# Mutations in a minibinder against an Immunity 53 family protein

The target was an Immunity 53 family protein from Verrucomicrobiales.

Target sequence: MNAPNPPASDSTVDFSDLIAWYQSHCDDSWEHQYGVRLETLDNPGWLLTVDLIHTELEGHPMAPLQEGINPAGKPLAPRWLHCYVSENQFRGACDPTQVARLFREFDRFRRAALAL

Starting binder sequence: SEAARAELARRSMEMLAELTKMMSKLRQLLEEAKKSGDTSAARAQFEKVKGRYEEYQDVFNQLNEEQQEYVYNLIEKKLKELEKELEEVEAAN

A model of the two together, with the target as the first chain:
């Protein structure tokens, strides 16, 4: 039985599980075409992209998580978040203050694969 | 029981992680075979993946239909596609 993890603060970013997951897929081939990208957005904000192709996460659905954005995906508030899966990628975008949330949402997605 | 379901989920994820990693190695060996013309390592790896998948049939059979479809698309469908690629390289050799 796993104890609930405490929520990460906005000032603390823990991506150790993503690091381990990424390392588990490095085979001198996959990482030359696919991987993990973290970049800034002009909005402003952050974008986390994780390639899922040829991993155990490929094809696993995710209900889109939309906060503080309109139906067209445009930010409506200073705090906003949009996480979803498309084209064999997890994509998480957020305002400048919520980057830690992107890693938590990927970890939640990863743990939900084959959740019974 | 919840404990039994949690254990099944854990074993299922271990199955998928292991098999997808083994198929990733197969893809690597197929690329090497396309360059060299020597398919023996790729064929051996294919047989390892197929055999390991068969060893997991007890786990697979405990999954519900949605989960079985997910495993089929991730493992069996792709393994069939990789076998077709392997056969094409073997025929060209």
């Amino acid at each position: 039985m796993n104890a609930p993890n405490p929520p990460a603060s906005d000032s603390t970013v823990d991506f150790s599980d993503l690091i381990a997951w990424y390392q588990s897929h490095c085979d001198d081939s996959w990482e030359h075409q696919y991987g993990v990208r973290l970049e800034t957005l002009d909005n402003p904000g952050w974008l986390l992209t994780v390639d899922l192709i040829h991993t155990e996460l490929e094809g696993h659905p995710m209900a889109p998580l939309q906060e503080g954005i309109n139906p067209a995906g445009k930010p409506l508030a200073p705090r906003w978040l949009h996480c979803y899966v498309s084209e064999n990628q997890f994509r998480g975008a957020c305002d400048p203050t919520q980057v830690a949330r992107l890693f938590r949402e990927f970890d939640r997605f990863r743990r939900a694969a084959l959740a019974l | 029981s919840e404990a039994a379901r949690a254990e099944l989920a854990r074993r299922s994820m271990e199955m998928l992680a292991e098999l997808t990693k083994m198929m990733s190695k197969l893809r690597q060996l197929l690329e090497e075979a396309k360059k060299s013309g020597d398919t023996s390592a790729a064929r051996a790896q294919f047989e390892k993946v197929k055999g390991r998948y068969e060893e997991y049939q007890d786990v697979f059979n405990q999954l519900n239909e949605e989960q079985q479809e997910y495993v089929y698309n991730l493992i069996e469908k792709k393994l069939k596609e990789l076998e077709k690629e392997l056969e094409e390289v073997e025929a060209a050799n």

All structures and binding effects described here were predicted by computation, and none was measured experimentally.

## 1. Q to W at position 67

Changing Q to W at position 67, in the binder's third helix, was computed to be unfavorable. Neither the starting design nor the mutant had a reliable placement on the target, so no contact explained the cost of the bulky ring. The starting design was kept.

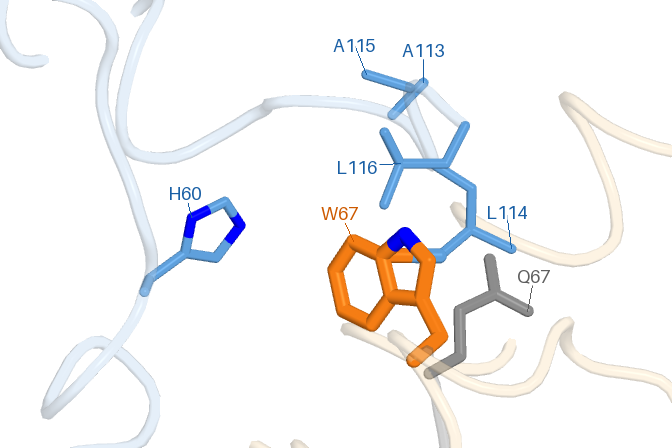
Q to W at position 67 near target H60 and A113 to L116, with the old side chain in gray, the new one in orange and target residues in blue. The close-ups each come from a single predicted structure, whose polar contacts are dashed; the text counts only contacts that most of the models share.

## 2. R to K at position 5, K to R at position 25, Y to W at position 70

Together, R to K at position 5, K to R at position 25 and Y to W at position 70 were computed to be roughly neutral. The two helix 1 mutations preserved positive charge, and the helix 3 mutation preserved an aromatic ring. The binding mode remained uncertain, and none was retained.

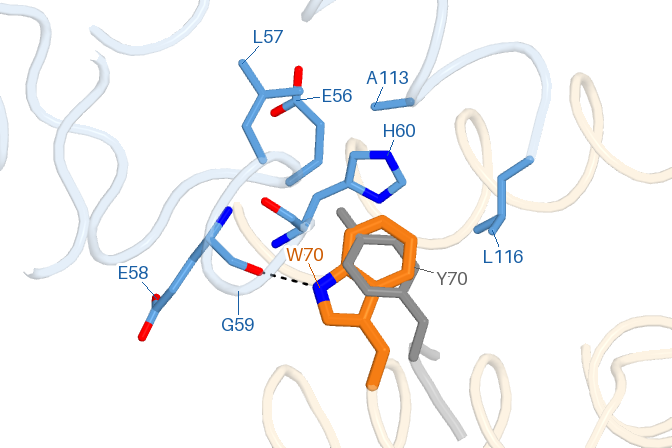
Y to W at position 70 beside target E56 to H60, A113 and L116.

## 3. L to A at position 16

The computed effect of L to A at position 16, in helix 1, was negligible. The small alanine grazed target E56, but the starting design offered no dependable contacts for comparison. Leucine stayed.

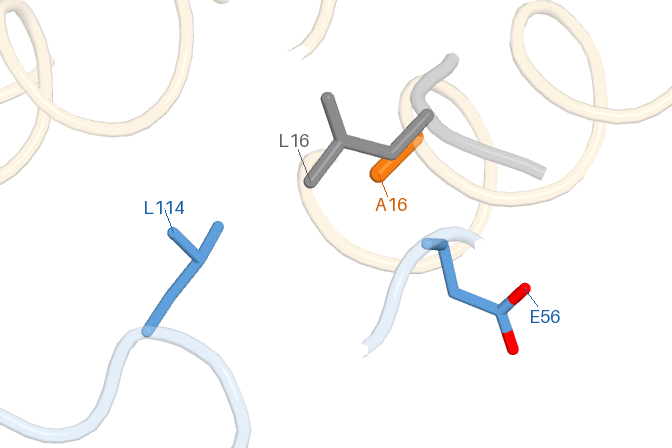
L to A at position 16 with target E56 and L114.

## 4. L to Q at position 16, Q to K at position 28

Pairing L to Q at position 16 with Q to K at position 28 was computed to be unfavorable. These mutations made helix 1 more polar and more positive, but without a settled binding mode neither could be blamed. The starting design remained the best design so far.

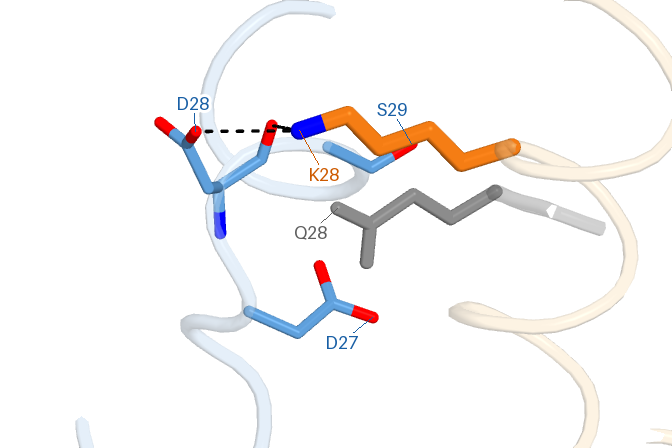
Q to K at position 28 near target D27, D28 and S29.

## 5. M to Q at position 23, E to Q at position 66

M to Q at position 23, combined with E to Q at position 66, was computed to be favorable. Binder Q23, in helix 1, had no persistent contact with the target, and Q66, in helix 3, only brushed target L116. Removing a negative charge may have eased the approach to an acidic target, although these sparse contacts did not establish a cause. Both mutations were carried forward.

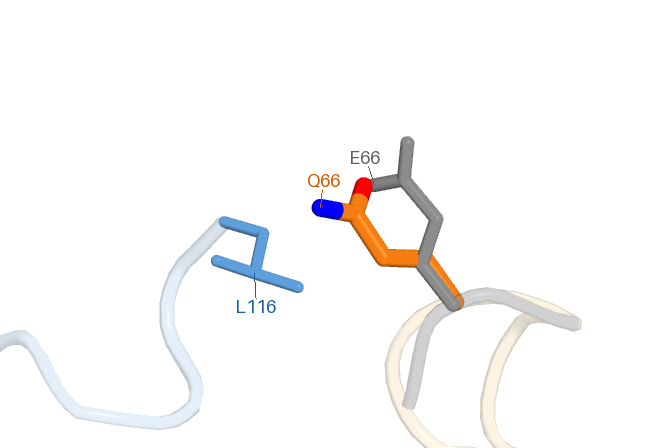
E to Q at position 66 next to target L116.

## 6. K to R at position 21, R to L at position 27

The mutant with K to R at position 21 and R to L at position 27 was computed to be strongly unfavorable. In the best design so far, these helix 1 residues rested against the target, K21 on S24 and R27 on H54. The mutant had no well-defined position on the target. Leucine may have suited this polar patch poorly, but its effect was not separated from that of the new arginine. Both mutations were discarded.

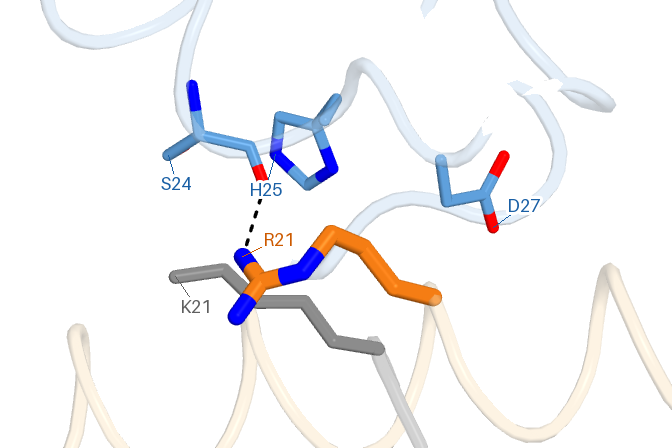
K to R at position 21 near target S24, H25 and D27.

## 7. S to N at position 24

On its own, S to N at position 24 was computed to be favorable. The helix 1 serine had hydrogen-bonded to target D27, whereas the asparagine bonded to the backbone of target H54. Binder Q28 also gained a hydrogen bond to target D27 and packing against S29. The longer amide apparently reached a new partner while leaving the aspartate available to Q28. This mutant became the best design so far.

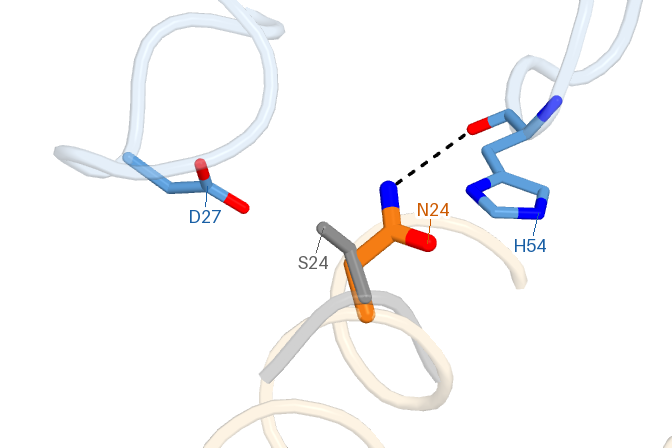
S to N at position 24 with target D27 and H54.

## 8. S to K at position 12, L to N at position 16

A large unfavorable effect was computed for S to K at position 12 with L to N at position 16, both in helix 1. Binder S12 had only skimmed target L114, while K12 packed against L116 and bonded to its backbone. However, N16 gave up the leucine's packing on target L114 and merely grazed E56.

Binder Q67 and Y70 also stopped packing on L114, and the Q67 hydrogen bond moved from the L114 backbone to that of L116. The new contacts seemed a poor exchange for the cluster around this hydrophobic residue, and the pair was dropped.

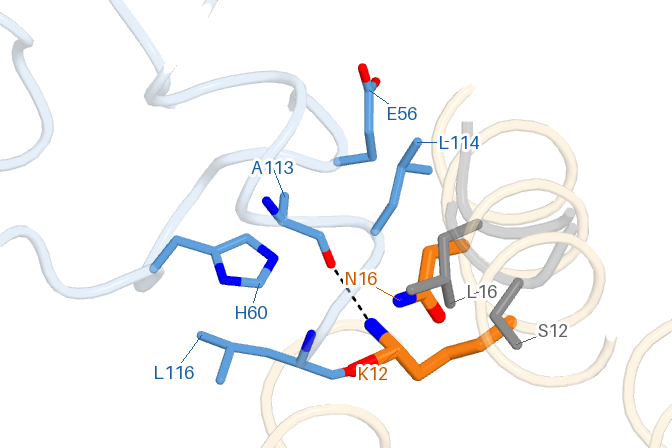
S to K at position 12 and L to N at position 16 near target E56, A113, L114 and L116.

## 9. Q to W at position 66, Y to D at position 70

In helix 3, Q to W at position 66 together with Y to D at position 70 was computed to be highly unfavorable. Binder Q66 had packed against target L116. Y70 had hydrogen-bonded to the backbone of target E56 and E58 while lying against H60 and L114. The mutant could not be placed reliably and was rejected. A short, negative aspartate was probably a poor substitute beside this acidic loop, though the tryptophan may also have contributed.

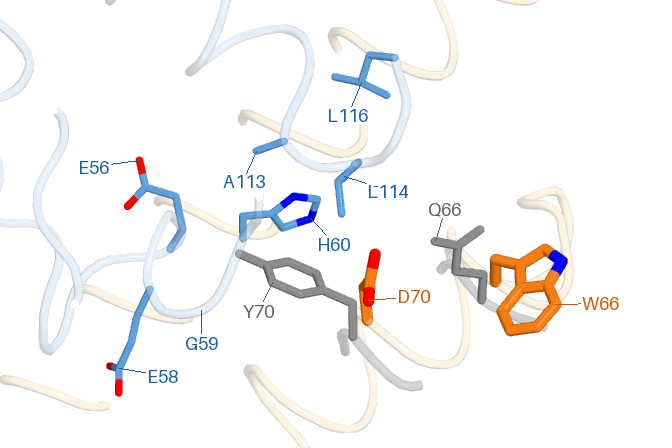
Y to D at position 70 and Q to W at position 66 near target E56, E58, H60, L114 and L116.

## 10. L to E at position 16

The single mutation L to E at position 16 was computed to be strongly unfavorable. Binder L16 had packed against target L114, and with glutamate the binding mode became uncertain. A carboxylate would offer little to that hydrophobic neighbor and could repel nearby target E56. Because alanine had been tolerated, albeit in the starting design, the added charge may have mattered more than the lost leucine. L16 was kept.

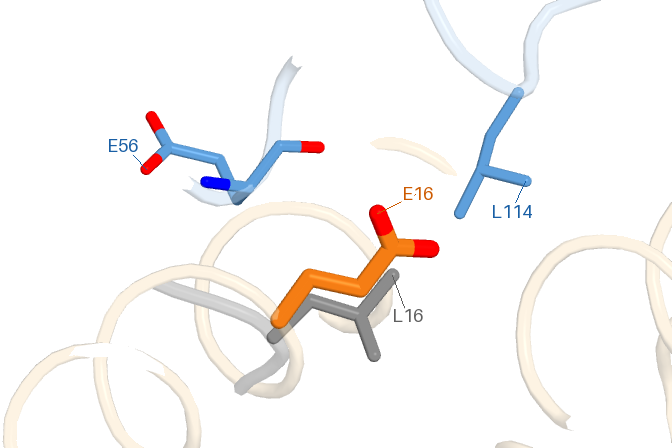
L to E at position 16, overlaid on the earlier design's pose, with target E56 and L114.

## 11. T to A at position 20, Q to T at position 28, Y to K at position 70

Combining T to A at position 20, Q to T at position 28 and Y to K at position 70 was computed to be very unfavorable. In helix 1, A20 kept the threonine's contact with target T55 but lost E56. T28 bonded to target S29, giving up the glutamine's bonds to the side chain and backbone of D27. K70 packed against and bonded to target H60, but lost the tyrosine's two backbone bonds and its contact with L114. Any of these losses could have contributed, and none of the mutations was kept.

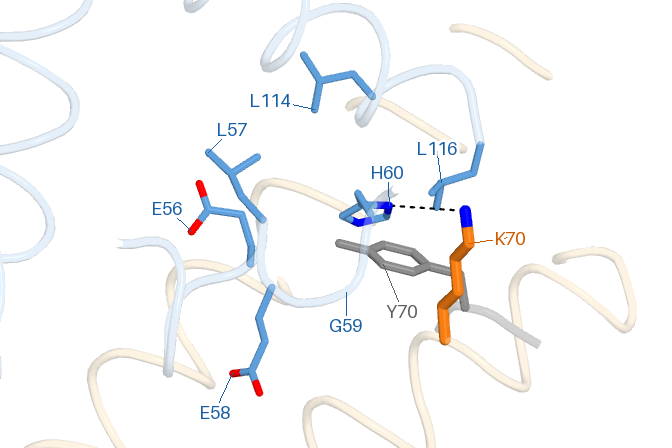
Y to K at position 70 beside target E56 to H60, L114 and L116.

## 12. E to A at position 14, Q to K at position 28, V to T at position 59

E to A at position 14, Q to K at position 28 and V to T at position 59 were jointly computed to be favorable. Position 14 in helix 1 and position 59 in helix 2 made no lasting target contact before or after. K28 retained the bond to the target D27 backbone but lost the glutamine's other contacts, while binder N64, in a loop, gained a bond to the target L116 backbone.

The more positive binder may have complemented the acidic target better. No single mutation could be credited, and K28 had also been part of the unfavorable mutant 4. All three were carried forward.

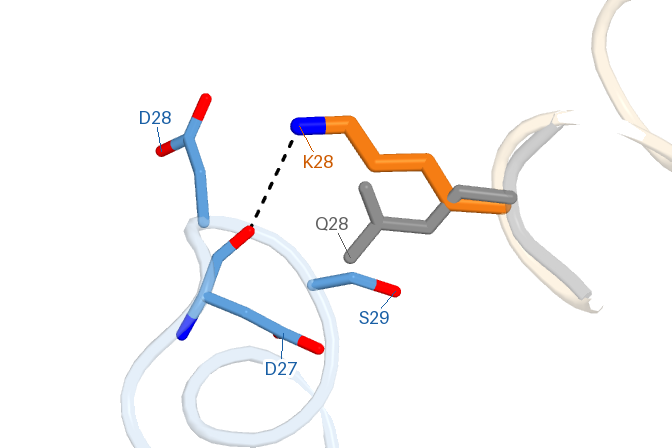
Q to K at position 28 with target D27, D28 and S29.

## 13. L to S at position 16, Y to L at position 70

For L to S at position 16 with Y to L at position 70, the computed effect was markedly unfavorable. Binder L16 had lightly touched target E56 and L114, whereas S16 brushed only E56. L70 packed against target H60 and L116 but lacked the tyrosine's contacts with G59 and L114 and its bonds to the E56 and E58 backbone. Hydrophobic bulk apparently did not make up for these losses, and the pair was discarded.

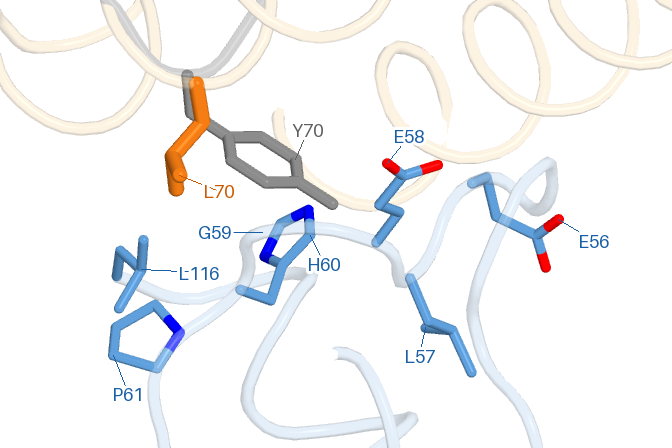
Y to L at position 70 near target E56 to P61 and L116.

## 14. M to R at position 13, Y to F at position 70

M to R at position 13 plus Y to F at position 70 was computed to be strongly unfavorable. In helix 1, M13 had packed against target E56, A113 and L114. R13 traded E56 for R111 and bonded to the backbone of R111 and A113, and binder A9 gained contact with L114.

F70 preserved the ring's packing but lost both backbone bonds, and the bond from binder N64 to target L116 also disappeared. This suggested a role for the tyrosine hydroxyl, although the arginine prevented a clean test. Neither mutation was retained.

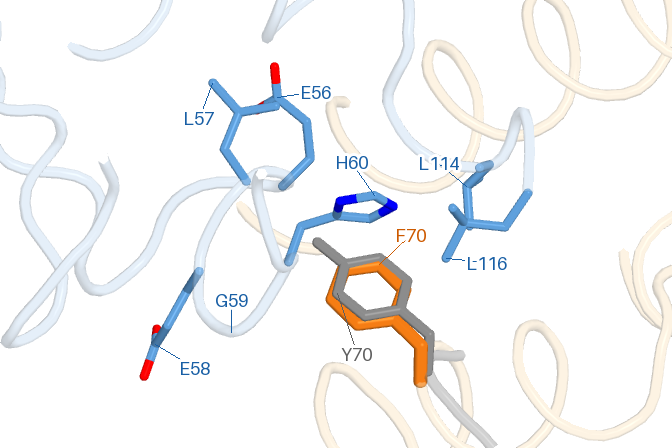
Y to F at position 70 beside target E56 to H60, L114 and L116.

## 15. R to L at position 27, Q to R at position 67

The pairing of R to L at position 27 with Q to R at position 67 was computed to be very unfavorable. Binder R27 had lain against target H54, while Q67 had packed on target L114 and L116 and bonded to the L114 backbone. Altering both ends of the interface left no trustworthy binding mode. As in mutant 6, the effect of L27 was not isolated. The best design so far was unchanged.

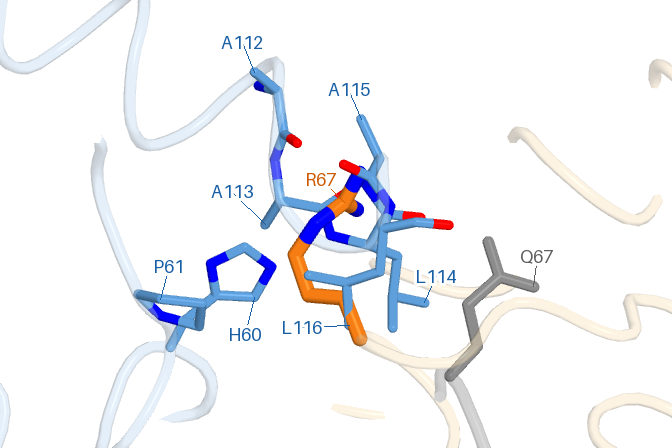
Q to R at position 67, overlaid on the earlier design's pose, near target H60, P61 and A112 to L116.

## 16. Q to V at position 67

Q to V at position 67 was computed to be strongly unfavorable. Valine still packed against target L114 and L116, and binder A9 and L16 gained packing on L114. However, the glutamine's bond to the L114 backbone was lost, as was the bond from binder N64 to L116. The site appeared to need a slender polar side chain, consistent with the earlier tryptophan and arginine mutants, and valine's low helix propensity may have added to the cost. Glutamine stayed.

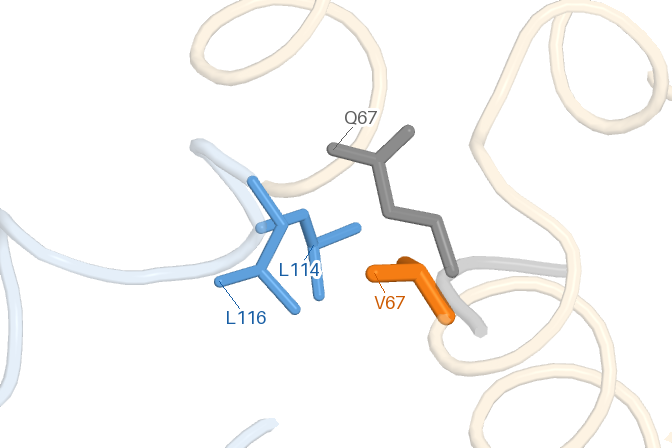
Q to V at position 67 with target L114 and L116.

## 17. A to W at position 17

In helix 1, A to W at position 17 was computed to be highly unfavorable. Tryptophan kept the alanine's contact with target E56 and added packing and a hydrogen bond with target S24, but binder N64 lost its bond to target L116. The large ring may have shifted the binder's seating, although the local contacts did not explain the size of the penalty. Alanine was kept.

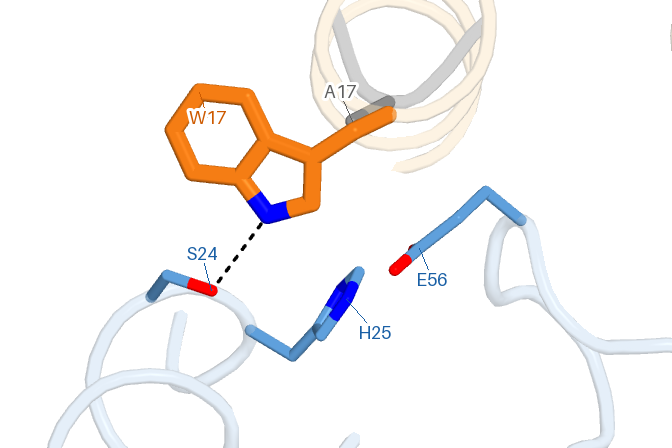
A to W at position 17 near target S24, H25 and E56.

## The final design and what the target favored

Mutant 12 was the best design overall, with a confidently modelled interface and far better predicted binding than the start. It carried E to A at position 14, M to Q at position 23, S to N at position 24, Q to K at position 28, V to T at position 59 and E to Q at position 66.

Final binder sequence: SEAARAELARRSMAMLAELTKMQNKLRKLLEEAKKSGDTSAARAQFEKVKGRYEEYQDTFNQLNEQQQEYVYNLIEKKLKELEKELEEVEAAN

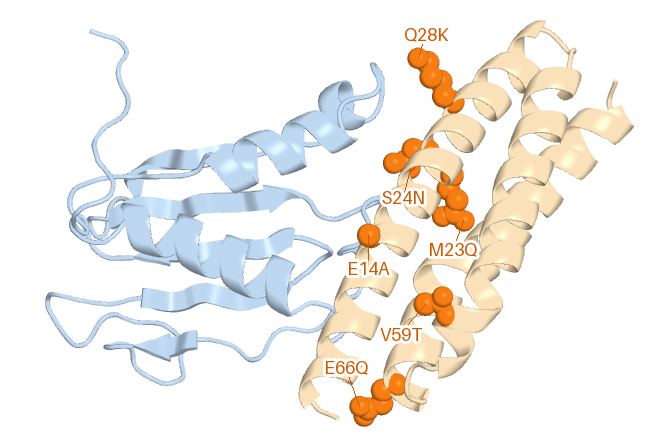
The final complex, with the target in pale blue, the binder in pale orange and side chains that differ from the start as orange spheres.

The predictions favored polar side chains that reached the target's backbone: binder N24 to H54, K28 to D27, N64 to L116, Q67 to L114, and Y70 to E56 and E58. Single mutations supported the amides N24 and Q67, while the case for tyrosine at position 70 rested on combined mutants.

Around these bonds, the predictions favored a hydrophobic environment for target L114, supplied by binder M13, the Y70 ring and, more lightly, L16, along with a small residue at position 17 against target E56. Binder T20, K21, R27 and L74 added packing on target T55, S24, H54 and E56, respectively, and K78 formed a salt bridge with E58. Modestly reducing the binder's negative charge also accompanied predicted gains.

The changes to avoid, according to the predictions, were an acidic residue at position 16, tryptophan at position 17, and valine or tryptophan at position 67. Less certainly, they included other polar residues at position 16 and the loss of R27 or Y70.